# Shaping a nanobody against Protein ren

A glutamate sits on a helix of Protein ren, a protein from Enterobacteriaceae, with an arginine one turn away and a leucine alongside. That mix of opposite charges and greasy surface lay under the starting nanobody.

Target sequence: MSAKTMKGKQAILRYLETHKTFTAKDVATECGMTINCITKNALDLERARKIVLVSKVWRTVTYRLATPEEQDGTGAQLH

Starting nanobody: QVQLQESGGGLVAAGGSLRLSCAASGNTRGIIAMGWYRQAPGKERELVASIFMGIVTRYADSVKGRFTISRDNAKNTVYLAMASLKPEDTAVYYCAARSYENYLRDPRSVSAYDYWGQGTQVTVSS

Predicted structure:
């Protein structure tokens, strides 16, 4: 995992430490990284079950921190 | 229930180094952050360092550049590497863990942490 990838994931999770949800624009604006960079890092975190989709309205995807069950791949995936 | 066990404290000369360990056991599912607090005699317990989701670190201003928090996710163990120790760092150091249920609380607040170790003494001699 590259240093740039870790920086983007850190930016997302730092934002989520104090906010319930994020979009790529929210995080990019706060941390000074590009929206594309944050989008790629969000996809990686979602694949790793660290964040989950809340909504997708046109091109805007909103995520939140995964619950413990969602991180495990239990309960939440079964409903 | 989560049990936290600190180790690595002791007596060290000023300018020296120590590495604290905190092993978490029991039902560690849902722990989103772990960290270290310290309490010196006559003072309030204060945040020293925390690590959120194994990635995002926070430090008290008084320890920035000298202390490093890290986590071994495979072992549910958090470390505090302390360097350039000063007599002012003398305190009981407590490991703390924060569950998802307290996710929205201020991460610097004692109230954000559900589980606490019994503490390990660090004494820095001048």
């Amino acid at each position: 995992m590259s240093a740039k990838t870790m920086k983007g994931k850190q930016a997302i999770l730092r934002y989520l430490e104090t906010h319930k949800t994020f979009t790529a624009k929210d995080v990019a604006t706060e941390c000074g990284m590009t929206i594309n960079c944050i989008t790629k890092n969000a996809l990686d975190l979602e694949r790793a079950r660290k964040i989950v989709l809340v909504s997708k309205v046109w091109r805007t995807v909103t995520y939140r921190l995964a619950t413990p069950e969602e991180q495990d791949g239990t309960g939440a995936q079964l409903h | 229930q989560v049990q936290l066990q600190e180790s690595g404290g002791g007596l060290v000369a000023a300018g020296g180094s120590l590495r604290l360990s905190c092993a978490a056991s029991g039902n560690t599912r849902g722990i989103i952050a772990m960290g270290w607090y310290r309490q010196a005699p006559g003072k309030e317990r204060e945040l020293v360092a925390s690590i959120f989701m194994g990635i995002v670190t926070r430090y008290a201003d008084s320890v920035k550049g000298r202390f490093t928090i890290s986590r071994d996710n495979a072992k549910n163990t958090v470390y505090l590497a302390m360097a350039s120790l000063k007599p002012e760092d003398t305190a009981v150091y407590y490991c703390a863990a924060r569950s998802y249920e307290n996710y929205l609380r201020d991460p610097r607040s004692v109230s954000a942490y559900d589980y606490w170790g019994q503490g390990t003494q660090v004494t820095v001699s001048s």

All structures and effects here were computed by modelling the interface, and none was measured. Numbering is sequential along each chain, with no antibody scheme applied.

At the start, the nanobody's CDR2 loop covered the target's helical Leu13, Arg14 and Glu17. CDR3 reached the target's Lys20 loop and Leu65 strand, and CDR1 met its Asp72. Each mutant was built on the best design so far, called the template.

## 1. V56L + P107Y

What this mutant did to predicted binding, relative to the starting template, was improve it. In CDR2, Val56 had touched the target's Leu13 and Arg14, and the longer leucine added Gln10 and Glu17. In CDR3, Tyr107 only grazed the target's Glu17, where proline had rested against it. Broader coverage of the helix may explain the gain, though the edits were not separated. Both entered the template.

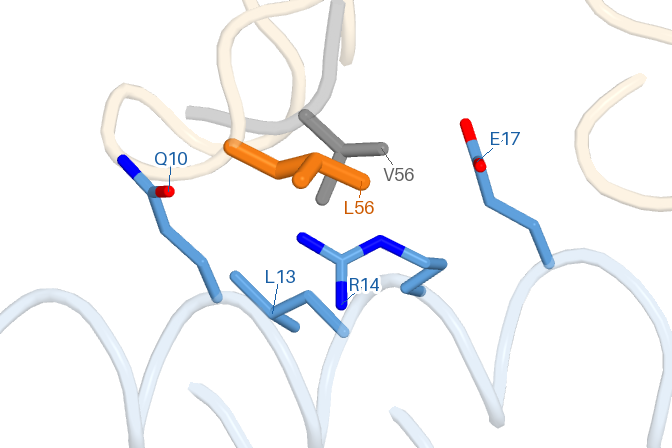
V56L beside the target's Gln10, Leu13, Arg14 and Glu17, with the old side chain gray, the new one orange and target residues blue. The close-ups each come from a single predicted structure, whose polar contacts are dashed; the discussion ignores those that don't recur across predictions.

## 2. F52L + Y107D

Computed for F52L + Y107D: much weaker binding than the template. Phe52 in CDR2 had spanned the target's Leu13, Glu17 and Leu65, but leucine kept only Glu17. Asp107 also put a negative charge near that glutamate. Lost hydrophobic contact and charge repulsion could both have contributed.

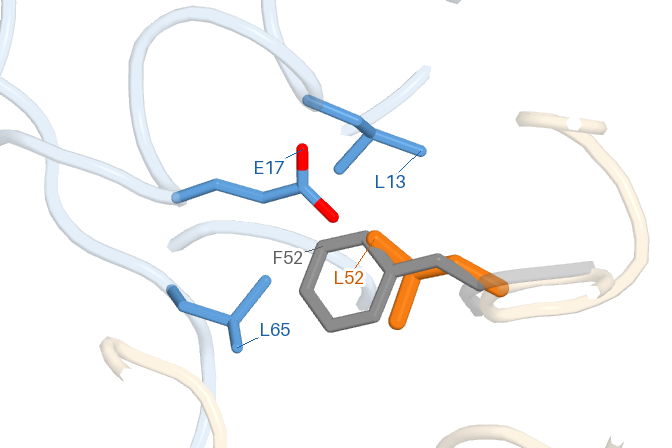
F52L with the target's Leu13, Glu17 and Leu65.

## 3. G30F + F52Y

The predicted affinity conferred by G30F + F52Y trailed the template's by a wide margin. Phe30 in CDR1 leaned on the target's Pro68, which glycine had only brushed. Tyr52 held the target's Leu13 and Glu17 but lost Leu65. Its hydroxyl may suit that greasy spot poorly, or replacing a flexible glycine may have strained CDR1.

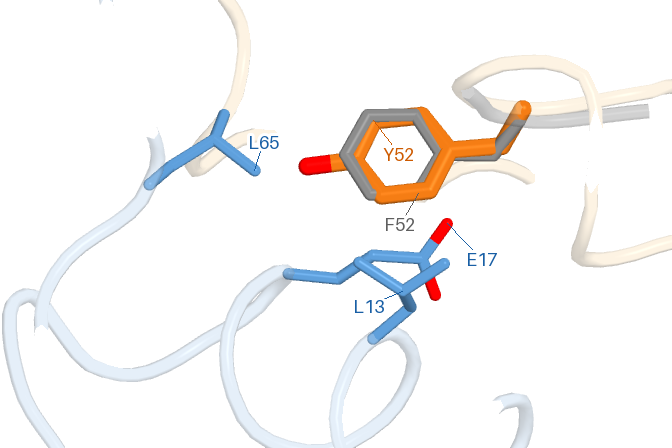
F52Y with the target's Leu13, Glu17 and Leu65.

## 4. Y103L + L104F

For Y103L + L104F, the model's verdict was a gain. Leucine at CDR3 position 103 preserved tyrosine's contact with the target's Leu65. Next door, Leu104 had reached only the target's Lys20, whereas phenylalanine lay across Glu17, Thr18, His19 and Lys20. A broad ring plausibly suits this stretch where the helix turns into a loop. Both edits were carried forward.

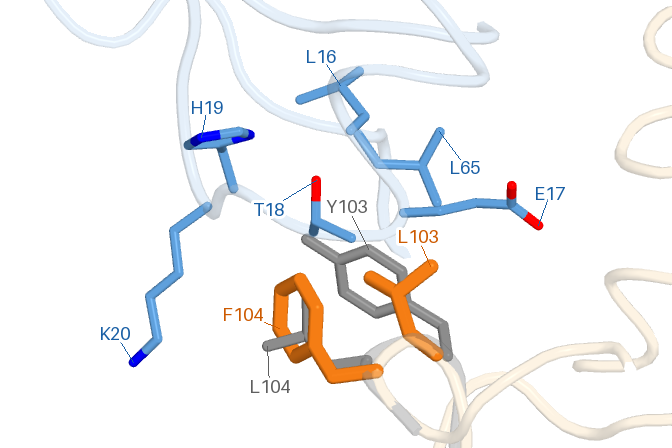
L104F and Y103L with the target's Leu16, Glu17, Thr18, His19, Lys20 and Leu65.

## 5. L56R + F104L

The predicted binding call for L56R + F104L was a large loss. Arg56 hydrogen-bonded to the target's Gln10 but brought a positive charge close to Arg14. Leu104 gave up the target's Glu17 and His19, and a salt bridge from the nanobody's Arg98 to Glu17 disappeared. Repulsion and thinner coverage probably outweighed the new bond.

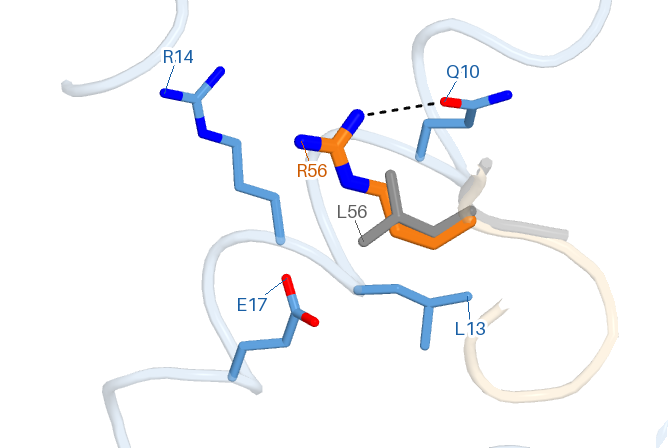
L56R with the target's Gln10, Leu13, Arg14 and Glu17.

## 6. L103D + F104L

Applied to the template, L103D + F104L strongly disfavored modelled binding. Asp103 left the target's Leu65 for a salt bridge with Lys20, while Leu104 made no lasting contact. The nanobody's Arg98 again lost its bridge. An exposed charge pair seems a poor trade for two hydrophobic contacts in CDR3.

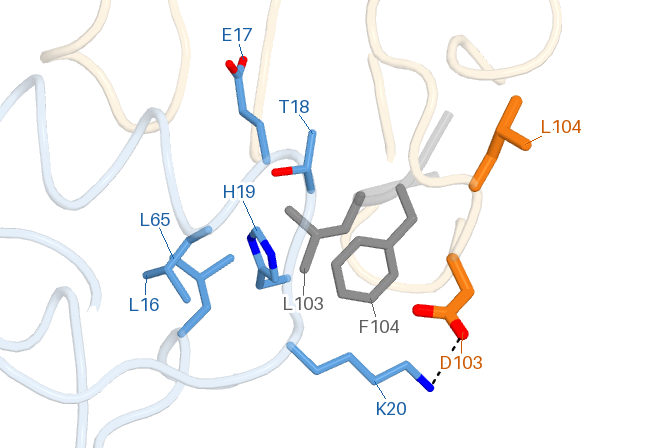
F104L and L103D with the target's Leu16, Glu17, Thr18, His19, Lys20 and Leu65.

## 7. L56D + F104Y

This pair did essentially nothing to predicted binding, and the template stayed. Asp56 lost the target's Leu13 and sat near the like-charged Glu17, but formed a salt bridge with Arg14. The nanobody's Thr57 and Arg58 also engaged that arginine. Tyr104 kept only the target's Glu17, so gains in CDR2 may have offset losses in CDR3.

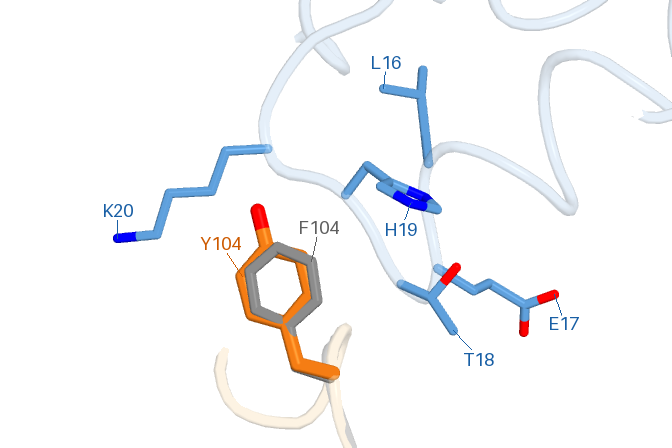
F104Y with the target's Leu16, Glu17, Thr18, His19 and Lys20.

## 8. I55E + L103W

The calculation for I55E + L103W gave far weaker binding. Ile55 in CDR2 had nestled among the target's Lys9, Leu13 and Lys50. Glutamate lost both lysines and lay against Leu13 and Leu45, an awkward setting for a charge. Trp103 added contact and a backbone hydrogen bond with the target's Leu16, but the nanobody's Arg98 and Phe104 both let go of Glu17. Either edit could be responsible.

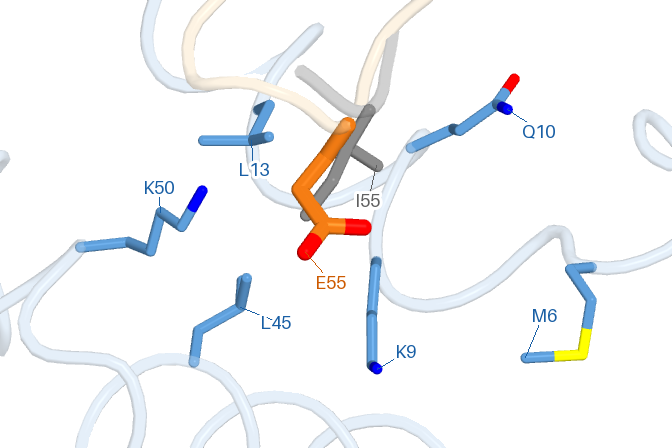
I55E with the target's Met6, Lys9, Gln10, Leu13, Leu45 and Lys50.

## 9. R98A + F104Y

Expected affinity with R98A + F104Y fell far short of the template's. Alanine removed CDR3's salt bridge to the target's Glu17, and Tyr104 touched only His19 and Lys20. F104Y had appeared in the neutral mutant 7, which casts suspicion on the missing arginine, although L56D may have masked a cost there.

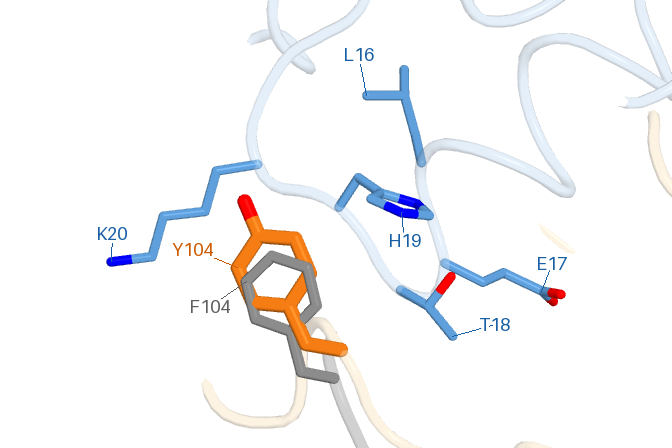
F104Y with the target's Leu16, Glu17, Thr18, His19 and Lys20.

## 10. F52I + I55V

The computed verdict on F52I + I55V was a heavy loss. Both edits shrank CDR2 side chains that had covered the target's Leu13. The model could not place this nanobody reliably, so there are no new contacts to explain the result.

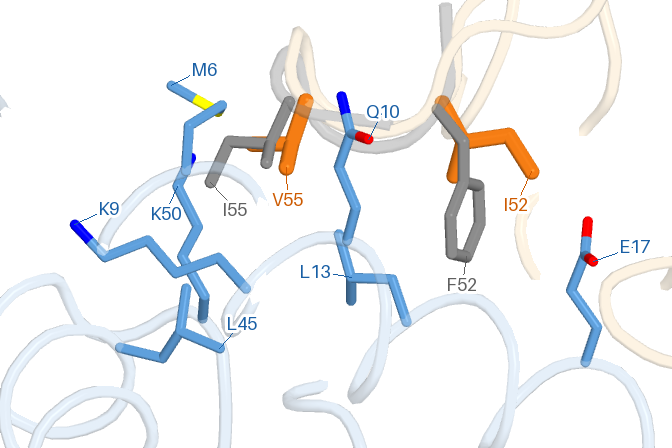
I55V and F52I with the target's Met6, Lys9, Gln10, Leu13, Glu17, Leu45 and Lys50.

## 11. R58S + L103I

For R58S + L103I, the predicted call was a loss. Serine in CDR2 replaced Arg58's salt bridge to the target's Glu17 with a hydrogen bond to Arg14. Ile103 still met the target's Leu65. The bridge may have been worth its nearness to another positive charge, though isoleucine's different shape could also matter.

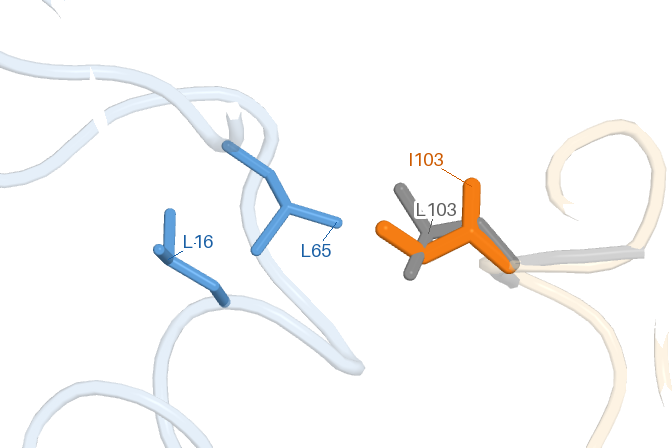
L103I with the target's Leu16 and Leu65.

## 12. R29M + Y107S

On the template, R29M + Y107S disfavored predicted binding. Arg29 in CDR1 had touched the target's Glu69, salt-bridged Asp72 and hydrogen-bonded to Thr74. Methionine reached only Pro68. Ser107, like tyrosine, hardly met the target, so losing a positive charge at this acidic patch is the likelier cause.

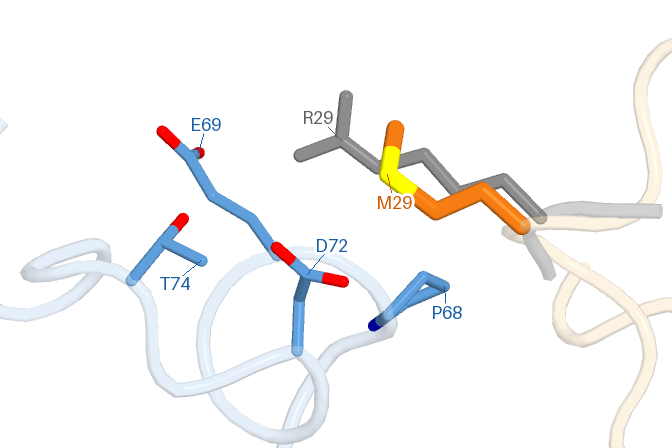
R29M with the target's Pro68, Glu69, Asp72 and Thr74.

## 13. I55Y + R58H

What I55Y + R58H did to modelled binding was reduce it sharply. Tyr55 kept isoleucine's contacts and added the target's Met6 and Leu45, but the nanobody's Met53 lost its backbone hydrogen bond to Lys50. His58 offered the target's Glu17 a hydrogen bond in place of a salt bridge. Crowding or weaker charge pairing may have outweighed the extra contact.

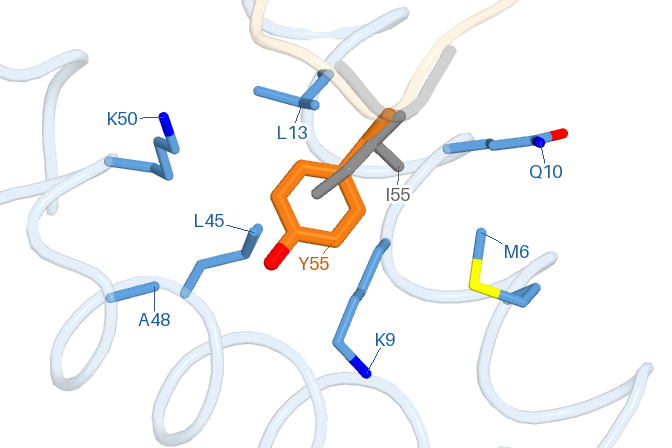
I55Y with the target's Met6, Lys9, Gln10, Leu13, Leu45, Ala48 and Lys50.

## 14. L56D + Y100E

Computed for L56D + Y100E: weaker binding. Asp56 again paired with the target's Arg14. Tyr100 in CDR3 had stretched over the target's Leu65, Thr67 and Pro68, while glutamate retained only Pro68. Since L56D was tolerated in mutant 7, the lost ring is suspect, though the nanobody's Ile55 also lost contacts.

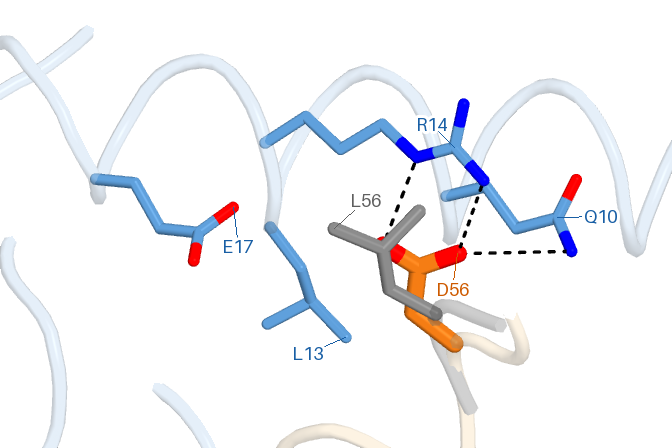
L56D with the target's Gln10, Leu13, Arg14 and Glu17.

## 15. M53T + L103M

The predicted affinity of M53T + L103M lagged far behind the template's. Met53 in CDR2 had reached the target's Leu13, Lys50, Leu65 and Gln71. Threonine kept just the backbone hydrogen bond to Lys50. With Met103 still touching the target's Leu65, the shorter side chain at 53 is the more plausible cause.

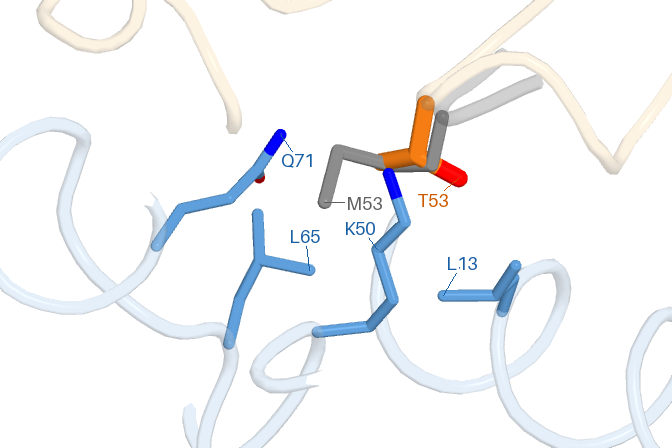
M53T with the target's Leu13, Lys50, Leu65 and Gln71.

## 16. I55S + R58Y

The model's verdict on I55S + R58Y was a large loss. The edits removed a hydrophobic partner for the target's Leu13 and a charged partner for Glu17. No trustworthy arrangement emerged, leaving the cause uncertain.

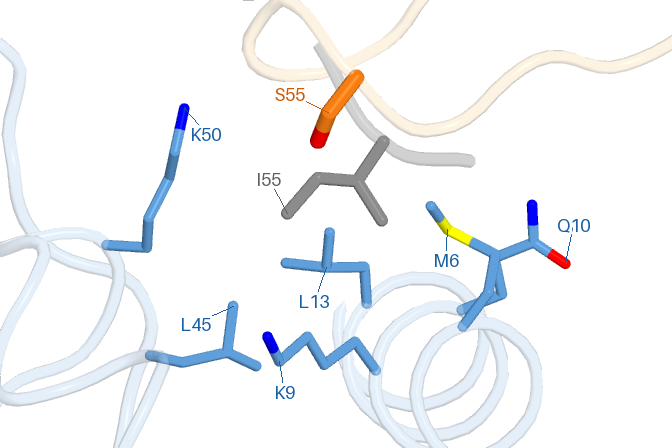
I55S with the target's Met6, Lys9, Gln10, Leu13, Leu45 and Lys50.

## 17. F52L + I55D

The computed call for F52L + I55D was a steep loss. As in mutant 2, Leu52 missed the target's Leu13 and Leu65. Asp55 formed a salt bridge with the target's Lys50 but lost Lys9 and the backbone hydrogen bond to Gln10. The new bridge apparently could not pay for those losses.

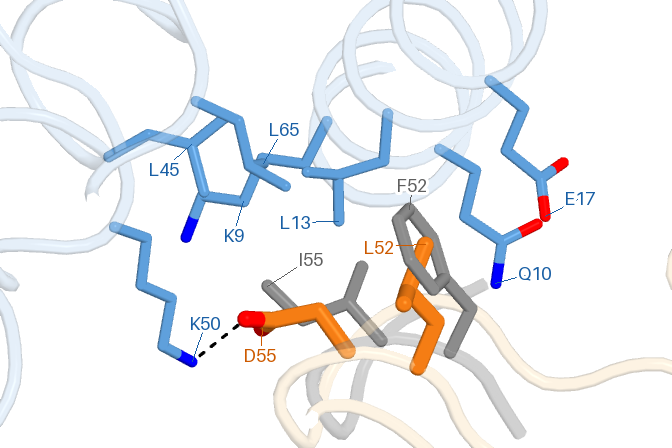
I55D and F52L with the target's Lys9, Gln10, Leu13, Glu17, Leu45, Lys50 and Leu65.

## 18. M53L + F104L

Applied to the template, M53L + F104L lowered predicted binding. Leu53 kept only the target's Leu13, and Leu104 lost Glu17 while holding Thr18 through Lys20. Both replacements were hydrophobic, which suggests that reach and shape matter too.

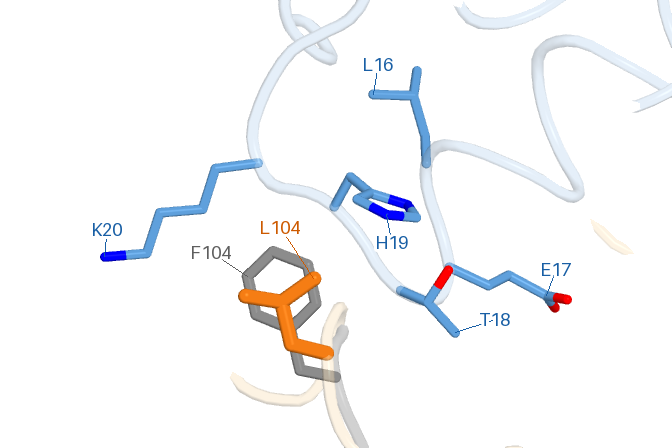
F104L with the target's Leu16, Glu17, Thr18, His19 and Lys20.

## What this target wants

The best design was mutant 4, carrying V56L + Y103L + L104F + P107Y. It had a confidently modelled interface and was predicted to bind far better than the start.

Final nanobody: QVQLQESGGGLVAAGGSLRLSCAASGNTRGIIAMGWYRQAPGKERELVASIFMGILTRYADSVKGRFTISRDNAKNTVYLAMASLKPEDTAVYYCAARSYENLFRDYRSVSAYDYWGQGTQVTVSS

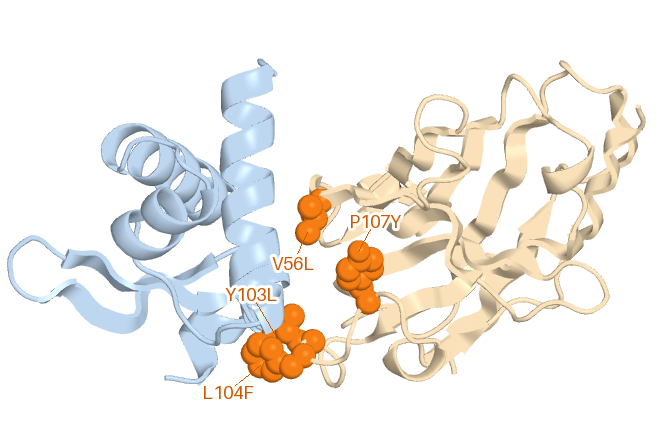
The final complex, with the target pale blue, the nanobody pale orange and side chains that differ from the start as orange spheres.

Because edits always came in pairs, each preference is an inference. The predictions favor a hydrophobic CDR2 over the target's Leu13 and Leu65: phenylalanine at 52, a long methionine at 53 and isoleucine at 55. Position 56 suited leucine, and in one pairing tolerated aspartate facing the target's Arg14. In CDR3, they favor Tyr100 and Leu103 against the target's Leu65, and Phe104 across its Glu17 to Lys20 stretch. Position 107 made little contact.

Around that core, the predictions favor arginines at 58 and 98 for the target's Glu17, and at 29 for its Asp72. They argue against shrinking the hydrophobic side chains, putting acids at 55, 100 or 103, and adding like charges, such as Arg56 beside the target's Arg14 or Asp107 beside its Glu17.